# Substitutions in an antibody Fv directed against a Burkholderiales integrase

The site considered here, on an integrase from Burkholderiales, sets acidic helical side chains beside a tryptophan and a glycine-containing loop. A binder must accommodate carboxylates, which are costly to remove from water, while also covering nonpolar surface. All structures and outcomes described below are computed predictions, and none is an experimental measurement.

Target sequence, possibly a single domain of the protein: MKPVPLAPDTKRDALRDGLLATVDLLKRRRAAEIAEKTIDEYVALHWLEWHGGSLRLTTTGENMCRHLTSQLDRITPRPAY

Starting Fv: VH: QVQLQESGPGLVKPSETLSLTCTVSGFSETNYKDHWVRQAPGKGLEWLGVIDDGGSAGYNTPFTSRLTISVDTSKNQFSLKLSSVTAADTAVYYCAREHARSVDHWGQGTLVTVSS VL: EIVLTQSPDFQSVTPKEKVTITCRASQSSSGQFHWYQQKPDQSPKLLIKHTSWLLSGIPSRFSGSGSGTDFTLTINSLEAEDAATYYCQQLDDSSSTFGQGTKLEIK

Backbone model:
Amino acid sequence: MKPVPLAPDTKRDALRDGLLATVDLLKRRRAAEIAEKTIDEYVALHWLEWHGGSLRLTTTGENMCRHLTSQLDRITPRPAY
Amino acid sequence: QVQLQESGPGLVKPSETLSLTCTVSGFSETNYKDHWVRQAPGKGLEWLGVIDDGGSAGYNTPFTSRLTISVDTSKNQFSLKLSSVTAADTAVYYCAREHARSVDHWGQGTLVTVSS
Amino acid sequence: EIVLTQSPDFQSVTPKEKVTITCRASQSSSGQFHWYQQKPDQSPKLLIKHTSWLLSGIPSRFSGSGSGTDFTLTINSLEAEDAATYYCQQLDDSSSTFGQGTKLEIK
Repeated sequence: MKPVPLAPDTKRDALRDGLLATVDLLKRRRAAEIAEKTIDEYVALHWLEWHGGSLRLTTTGENMCRHLTSQLDRITPRPAY
Repeated sequence: QVQLQESGPGLVKPSETLSLTCTVSGFSETNYKDHWVRQAPGKGLEWLGVIDDGGSAGYNTPFTSRLTISVDTSKNQFSLKLSSVTAADTAVYYCAREHARSVDHWGQGTLVTVSS
Repeated sequence: EIVLTQSPDFQSVTPKEKVTITCRASQSSSGQFHWYQQKPDQSPKLLIKHTSWLLSGIPSRFSGSGSGTDFTLTINSLEAEDAATYYCQQLDDSSSTFGQGTKLEIK
């Protein structure tokens, strides 16, 4: 779509790598521990969105989380039971 | 850090076109939108319009027939043209950048006076 | 088209007192609501975003709340430096509007 991404590749990679931890903080109602700049970047990427004064995952963010979880399952095998 | 600077003539004659440019520097954000806001002397803030980096614009309803906002991404600039000005268009004009659904960076503002 | 009506238009306040500024939208929207502070001869400064999210560096005496059509900015213990004009803003994907402003003076 756009000819050049405006964010550095390492910044986007860091945001992707941090997404699961960020979502875990949101689920635990610890949003205040997330850097404001990080939240803004996730919203700009359309991985998170504001709903009133609250943050939630978008469909794109959910898909990214599912992808990241799949990669962790291949590296860290789940217990059989 | 994002910095915005307005430039253009400070005096415009009635019935002519007011033309301003905002130069943006130091930006590292993606998916931003750029706004024009004005403030008549002693009055409140008046939103004029917005443009995204793909050139899609939205305008405040009273201005739809007179206002054009454009972007030149190769120069990191966006512009305002307001046609058929009157004394009521005398104001400080601000450019500002929206990132992540809030407008958090503003230019210093430039006064434009419409006078014979 | 959304109209934002602030209340009051003007208030003269003694330091250390609590100040409440309201912003009423003419209709509900899915857009975002923000608060700005503007001192004489300065650009507006974003103070609170997304109804209640305080920007970094803004004193904790400022807070925001609201939903639907009714939004509130609160200053719990006013300081002399808070003398300014305050604006609420509604922001959609391709449109925006500001309230008419509330001017605070400190005695």

Residues are numbered sequentially along each chain, without an antibody numbering scheme. At the start, light-chain K49 forms salt bridges with target E36 and D40, and light-chain S56 hydrogen-bonds to target E36. Light-chain Q32, H50 and W53 gather around target W50. Heavy-chain H99 and A100 rest against the helix bearing target D40, heavy-chain D104 lies near that same acid, and heavy-chain N31 hydrogen-bonds to the backbone of target A44.

1. If the binder undergoes light-chain L55R, its complex with the target is predicted to form far more readily, and this variant becomes the running best. Both leucine and arginine at this CDR-L2 position only graze target E36, so direct contacts do not explain the gain. A positive charge near the acidic helix may provide longer-range attraction.

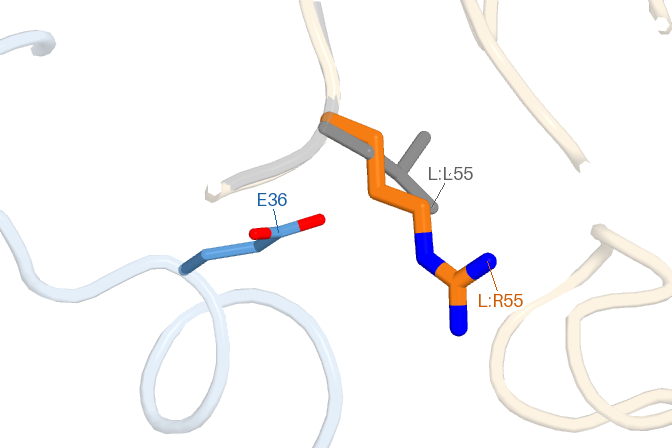
Light-chain L55R beside target E36, with the old side chain in gray, the new one in orange and the target in blue. Here and below, any dashes link polar atoms that lie close in one sampled model; the discussion ignores those that don't recur across predictions.

2. The light-chain Q32W and K49R variant is built from the running best, and is predicted to be much the weaker binder. Beforehand, the CDR-L1 glutamine lies against target W50, while the framework lysine pairs with target E36 and D40. The variant cannot be placed reliably on the target. Either larger side chain might disrupt the fit, but their effects cannot be separated.

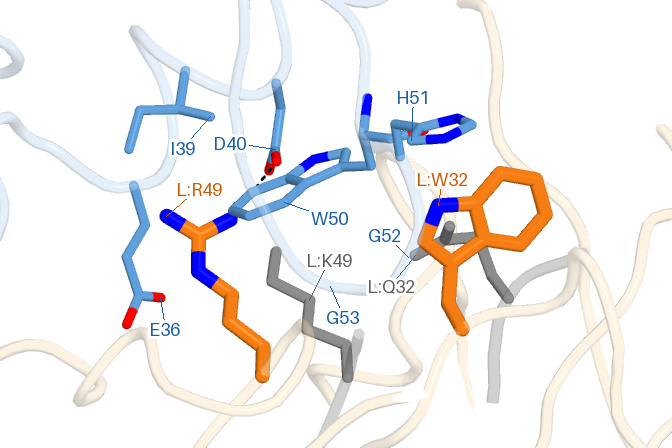
Light-chain Q32W and K49R with target E36, D40, W50 and neighbouring residues.

3. I would call heavy-chain S28E with light-chain W53T a predicted loser for binding. The CDR-H1 position stays peripheral, brushing target K11 before and P5 after. In CDR-L2, tryptophan covers target A31, I39 and W50 and hydrogen-bonds to the G53 backbone, whereas threonine scarcely reaches target W50. Losing the broad indole ring is the likelier cause, although neither substitution is tested alone.

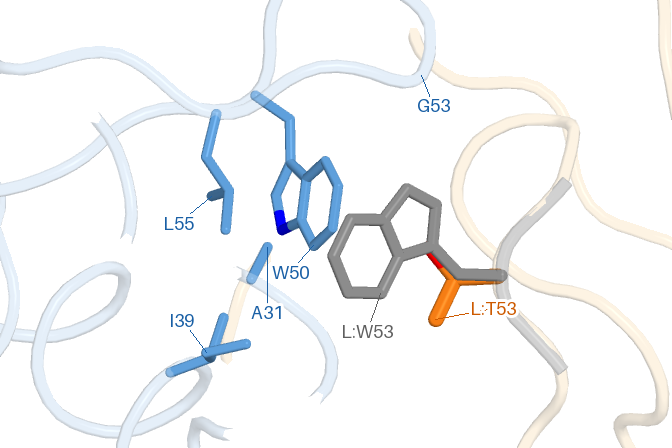
Light-chain W53T with target A31, I39, W50 and G53.

4. For the heavy-chain E29L and H99Y variant, we would expect binding on par with the running best's, and the pair is not retained. In CDR-H1, leucine gives up the glutamate's marginal contact with target E41. In CDR-H3, tyrosine preserves the histidine's packing against target D40 and A44, and adds packing and a hydrogen bond to E41. Heavy-chain D104 also ceases to sit close to target D40, yet these apparently useful changes bring no net gain.

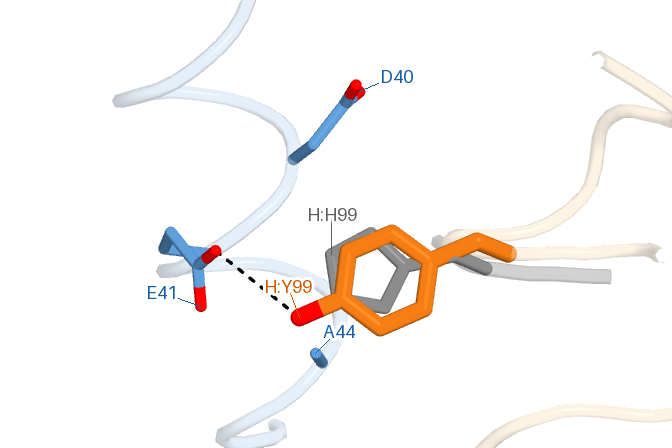
Heavy-chain H99Y with target D40, E41 and A44.

5. Introducing light-chain T51I is predicted to leave binding about the same, so the running best stands. The CDR-L2 threonine skims target G52 and G53, while the larger, nonpolar isoleucine settles against G52. Light-chain Q32 meanwhile loses its packing against target W50, so one contact may simply be traded for another.

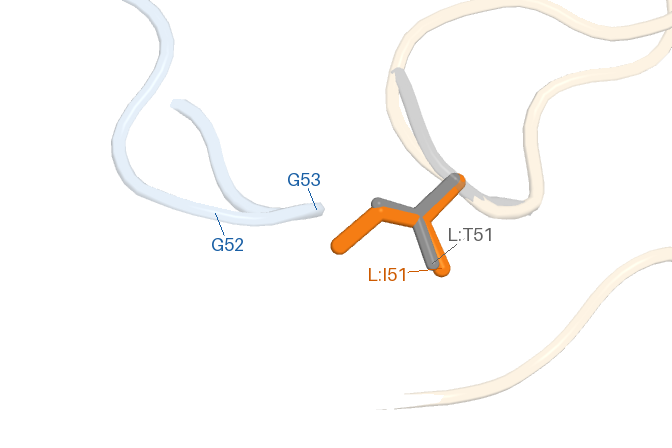
Light-chain T51I with target G52 and G53.

6. With light-chain R55N, the complex is expected to form less readily. Asparagine, like arginine, makes only glancing contact with target E36. The loss comes even though heavy-chain D104 is no longer close to target D40. Since both nonpolar leucine and neutral, polar asparagine fall short of arginine, its charge or reach is plausibly what matters.

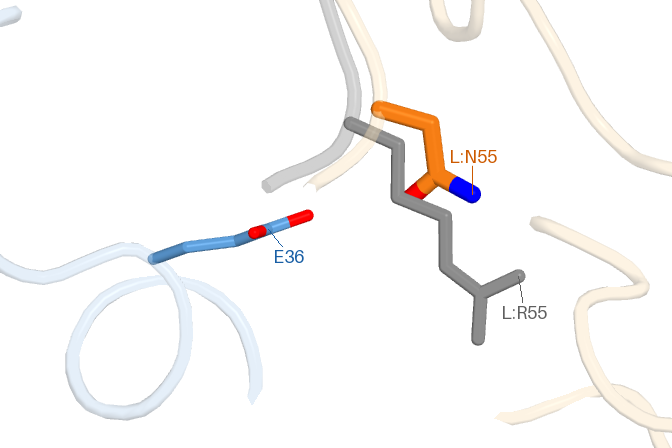
Light-chain R55N with target E36.

7. Built from the running best, the variant with heavy-chain E29Y and light-chain S56H is modelled as the weaker binder. Tyrosine finds no stable partner where glutamate brushed target E41. In CDR-L2, histidine keeps the backbone hydrogen bond to target E36 but loses the one made by the serine hydroxyl. Light-chain Q32 gains a hydrogen bond to the target G52 backbone, evidently without compensating. Either substitution could be responsible.

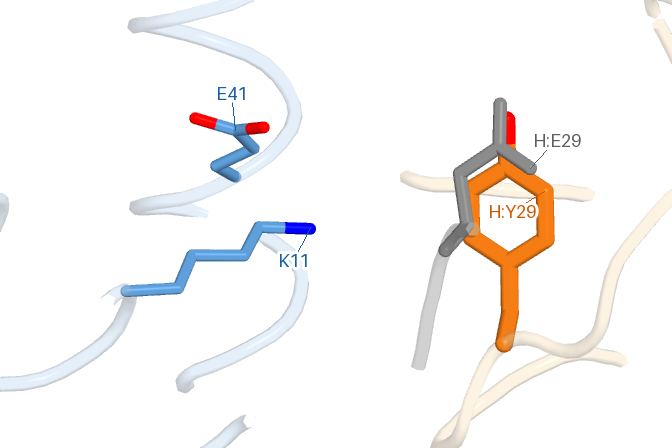
Heavy-chain E29Y with target K11 and E41.

8. I would call heavy-chain E29N neutral for predicted binding, and it is not carried forward. The glutamate's slight contact with target E41 gives way to a hydrogen bond between asparagine and target K11. Such a bond may be worth little if water can satisfy both partners equally well.

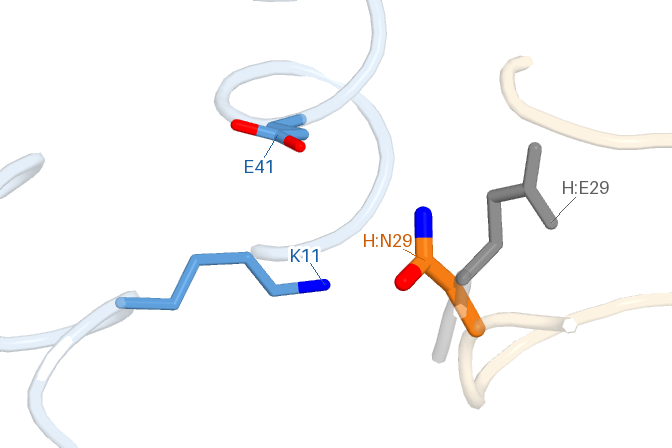
Heavy-chain E29N with target K11 and E41.

9. For heavy-chain H99R combined with light-chain R55L, we would expect weaker binding than the running best's. The new CDR-H3 arginine forms a salt bridge with target E41 and still rests on A44, but abandons the histidine's packing against D40. The light-chain position remains at the fringe of target E36. Because the leucine reverses the large gain of variant 1, the decline cannot be assigned to heavy-chain H99R.

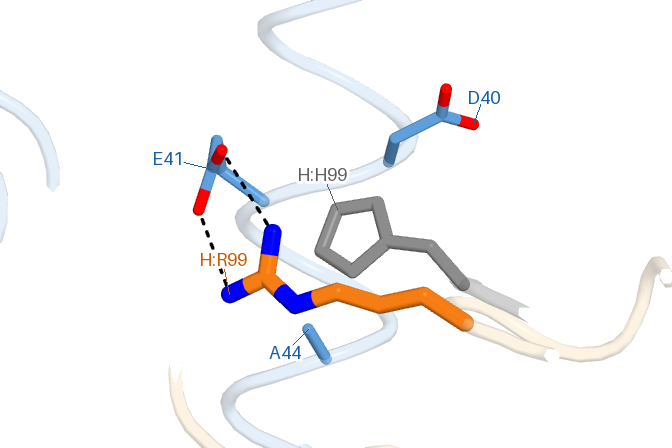
Heavy-chain H99R with target D40, E41 and A44.

10. Introducing light-chain W53R is predicted to lower binding sharply. Arginine still lies against target W50 and hydrogen-bonds to the A31 backbone, but the tryptophan's packing against target A31 and I39 and its bond to G53 disappear. Heavy-chain H99 also loses its packing against target D40, while heavy-chain E29 gains a salt bridge with target K11. In this background, a flexible, charged side chain seems a poor replacement for a ring spanning nonpolar surface.

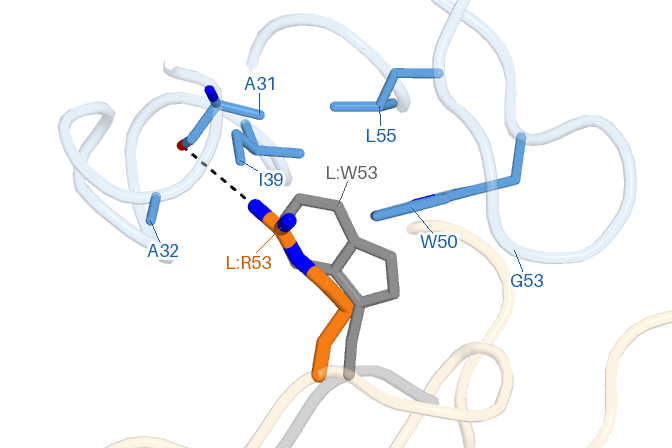
Light-chain W53R with target A31, I39, W50, G53 and neighbouring residues.

11. If the binder undergoes heavy-chain H99Y alone, the complex is predicted to form more readily, and this becomes the running best. Tyrosine lies against target D40 and A44 as histidine did, perhaps filling the space better. Elsewhere, heavy-chain E29 gains a salt bridge with target K11, and the close approach of heavy-chain D104 to target D40 is relieved. Comparison with variant 4 suggests that heavy-chain E29L cancels the tyrosine's benefit there.

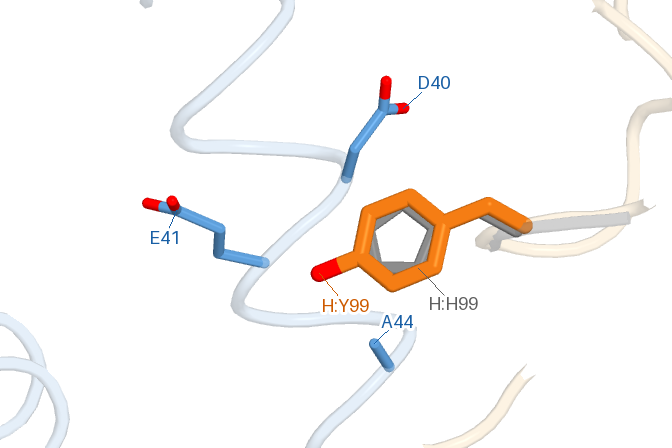
Heavy-chain H99Y with target D40, E41 and A44.

12. The light-chain S56N variant is predicted to bind neither more strongly nor more weakly than the running best, and is set aside. Serine now holds target E36 through its backbone only. Asparagine adds a side-chain hydrogen bond and packing, and light-chain R55 gains a salt bridge to the same glutamate. The contacts do not explain why this richer network brings no advantage.

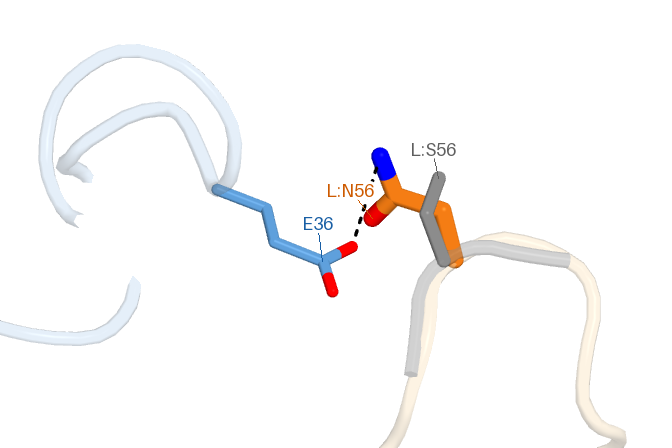
Light-chain S56N with target E36.

13. I would count light-chain Q32S as a loss for predicted binding. Glutamine rests against target W50, which serine hardly reaches. Both are neutral and polar, so the likely difference is length, with glutamine able to span the gap from CDR-L1 to the target's indole ring.

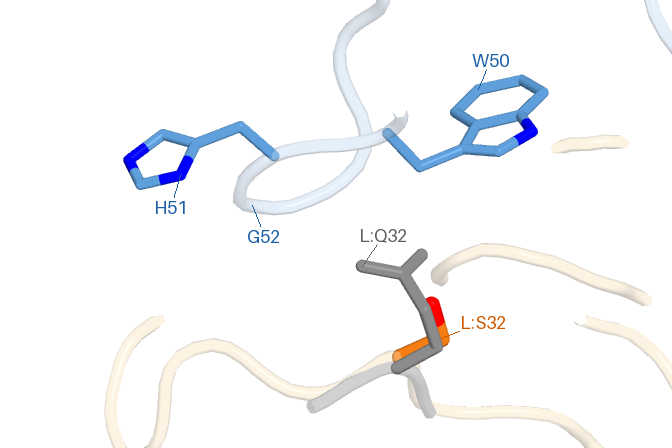
Light-chain Q32S with target W50, H51 and G52.

14. For heavy-chain D104Q with light-chain T51I, we would expect stronger binding than the running best's, and both substitutions are carried forward. The CDR-H3 aspartate has no persistent target contact by this stage, whereas glutamine's neutral amide hydrogen-bonds to target D40. Isoleucine fits against target G52 and G53, which threonine only skimmed, and light-chain Q32 again loses its packing against target W50. The neutral result of variant 5 hints that heavy-chain D104Q matters, but the background has changed, so the credit belongs to the pair.

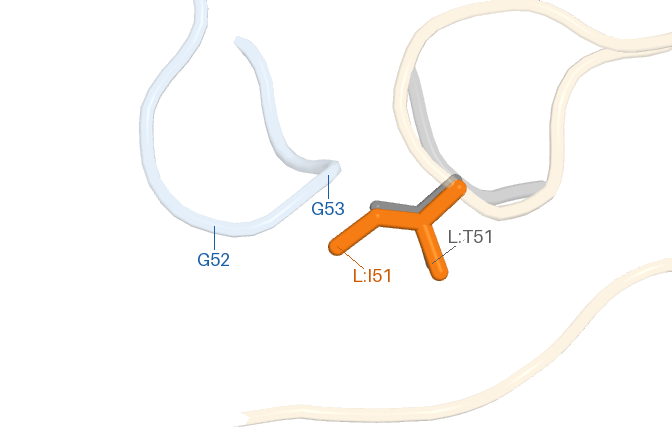
Light-chain T51I with target G52 and G53.

15. Introducing heavy-chain Y99R and light-chain S56K is predicted to lower binding. Arginine keeps contact with target A44 but exchanges the tyrosine's packing against D40 for a salt bridge with E41. Lysine retains serine's backbone hydrogen bond to target E36 and adds no salt bridge. Losing the aromatic ring may be costly, though it is not isolated here, and added positive charge is evidently not sufficient near this acidic helix.

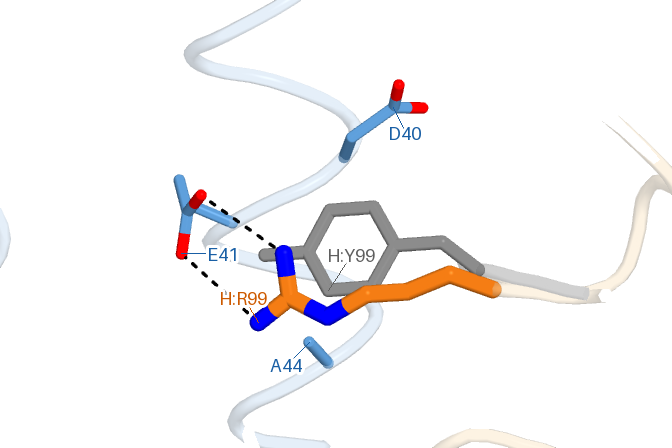
Heavy-chain Y99R with target D40, E41 and A44.

16. After heavy-chain E29R, the complex is expected to form about as readily as before, leaving the running best unchanged. Glutamate pairs with target K11 while lying near the like-charged E41. Arginine pairs with target E41 instead, and heavy-chain Y99 gains packing and a hydrogen bond there too. With target charges of both signs in reach, this position seems able to swap one partner for the other.

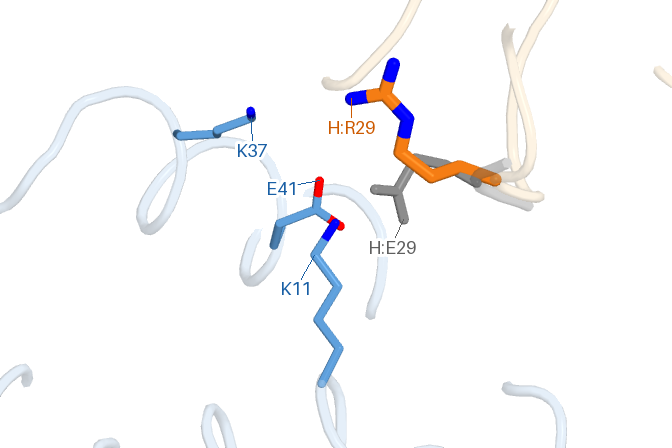
Heavy-chain E29R with target K11, K37 and E41.

17. The light-chain W53R variant, rebuilt from the current running best, is predicted to be neither the stronger nor the weaker binder, and tryptophan is kept. Arginine maintains packing against target W50 but loses the contact with A31 and the hydrogen bond to the G53 backbone. The contrast with variant 10 shows a dependence on background. The tryptophan no longer covers target I39 and may have less to lose, while light-chain I51 may now secure the glycine loop.

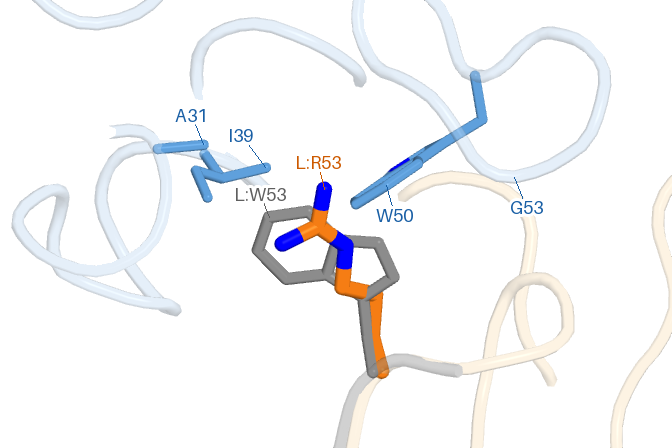
Light-chain W53R with target A31, I39, W50 and G53.

The best design overall is variant 14, which carries heavy-chain H99Y and D104Q together with light-chain T51I and L55R. It is predicted to bind far better than the starting Fv, and its interface is modelled with confidence.

Final Fv: VH: QVQLQESGPGLVKPSETLSLTCTVSGFSETNYKDHWVRQAPGKGLEWLGVIDDGGSAGYNTPFTSRLTISVDTSKNQFSLKLSSVTAADTAVYYCAREYARSVQHWGQGTLVTVSS VL: EIVLTQSPDFQSVTPKEKVTITCRASQSSSGQFHWYQQKPDQSPKLLIKHISWLRSGIPSRFSGSGSGTDFTLTINSLEAEDAATYYCQQLDDSSSTFGQGTKLEIK

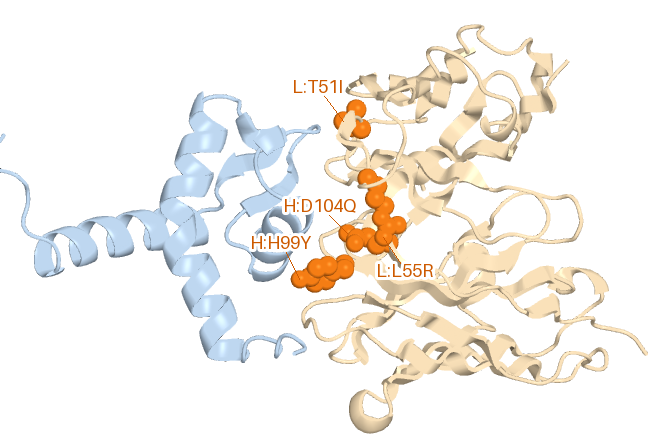
The whole final complex, with the target in pale blue, the binder in pale orange and the side chains that differ from the start as orange spheres.

Along the target's acidic helix, the predictions favor positive charge at particular positions. Light-chain K49 bridges target E36 and D40, and arginine at light-chain 55 gives the largest predicted gain despite little direct contact. CDR-H3 does best with uncharged partners for target D40: an aromatic tyrosine at heavy-chain 99 and, as part of a paired substitution, a hydrogen-bonding glutamine at heavy-chain 104. Heavy-chain N31 and A100 maintain their contacts but are never varied.

Around target W50 and the glycine loop, the predictions favor close packing by light-chain H50, I51 and W53. Tryptophan is the safer choice at light-chain 53, since arginine is tolerated only in the final background. Other positions are more permissive, with heavy-chain 29 accepting glutamate, asparagine or arginine, and light-chain 56 accepting serine or asparagine.

The predictions argue against leucine or asparagine at light-chain 55, against shortening light-chain Q32 while it contacts target W50, and probably against leucine at heavy-chain 29. Enlarging light-chain 32 and 49 together is strongly disfavored. Arginine at heavy-chain 99, threonine at light-chain 53 and histidine or lysine at light-chain 56 also warrant caution, although each appears only alongside another substitution.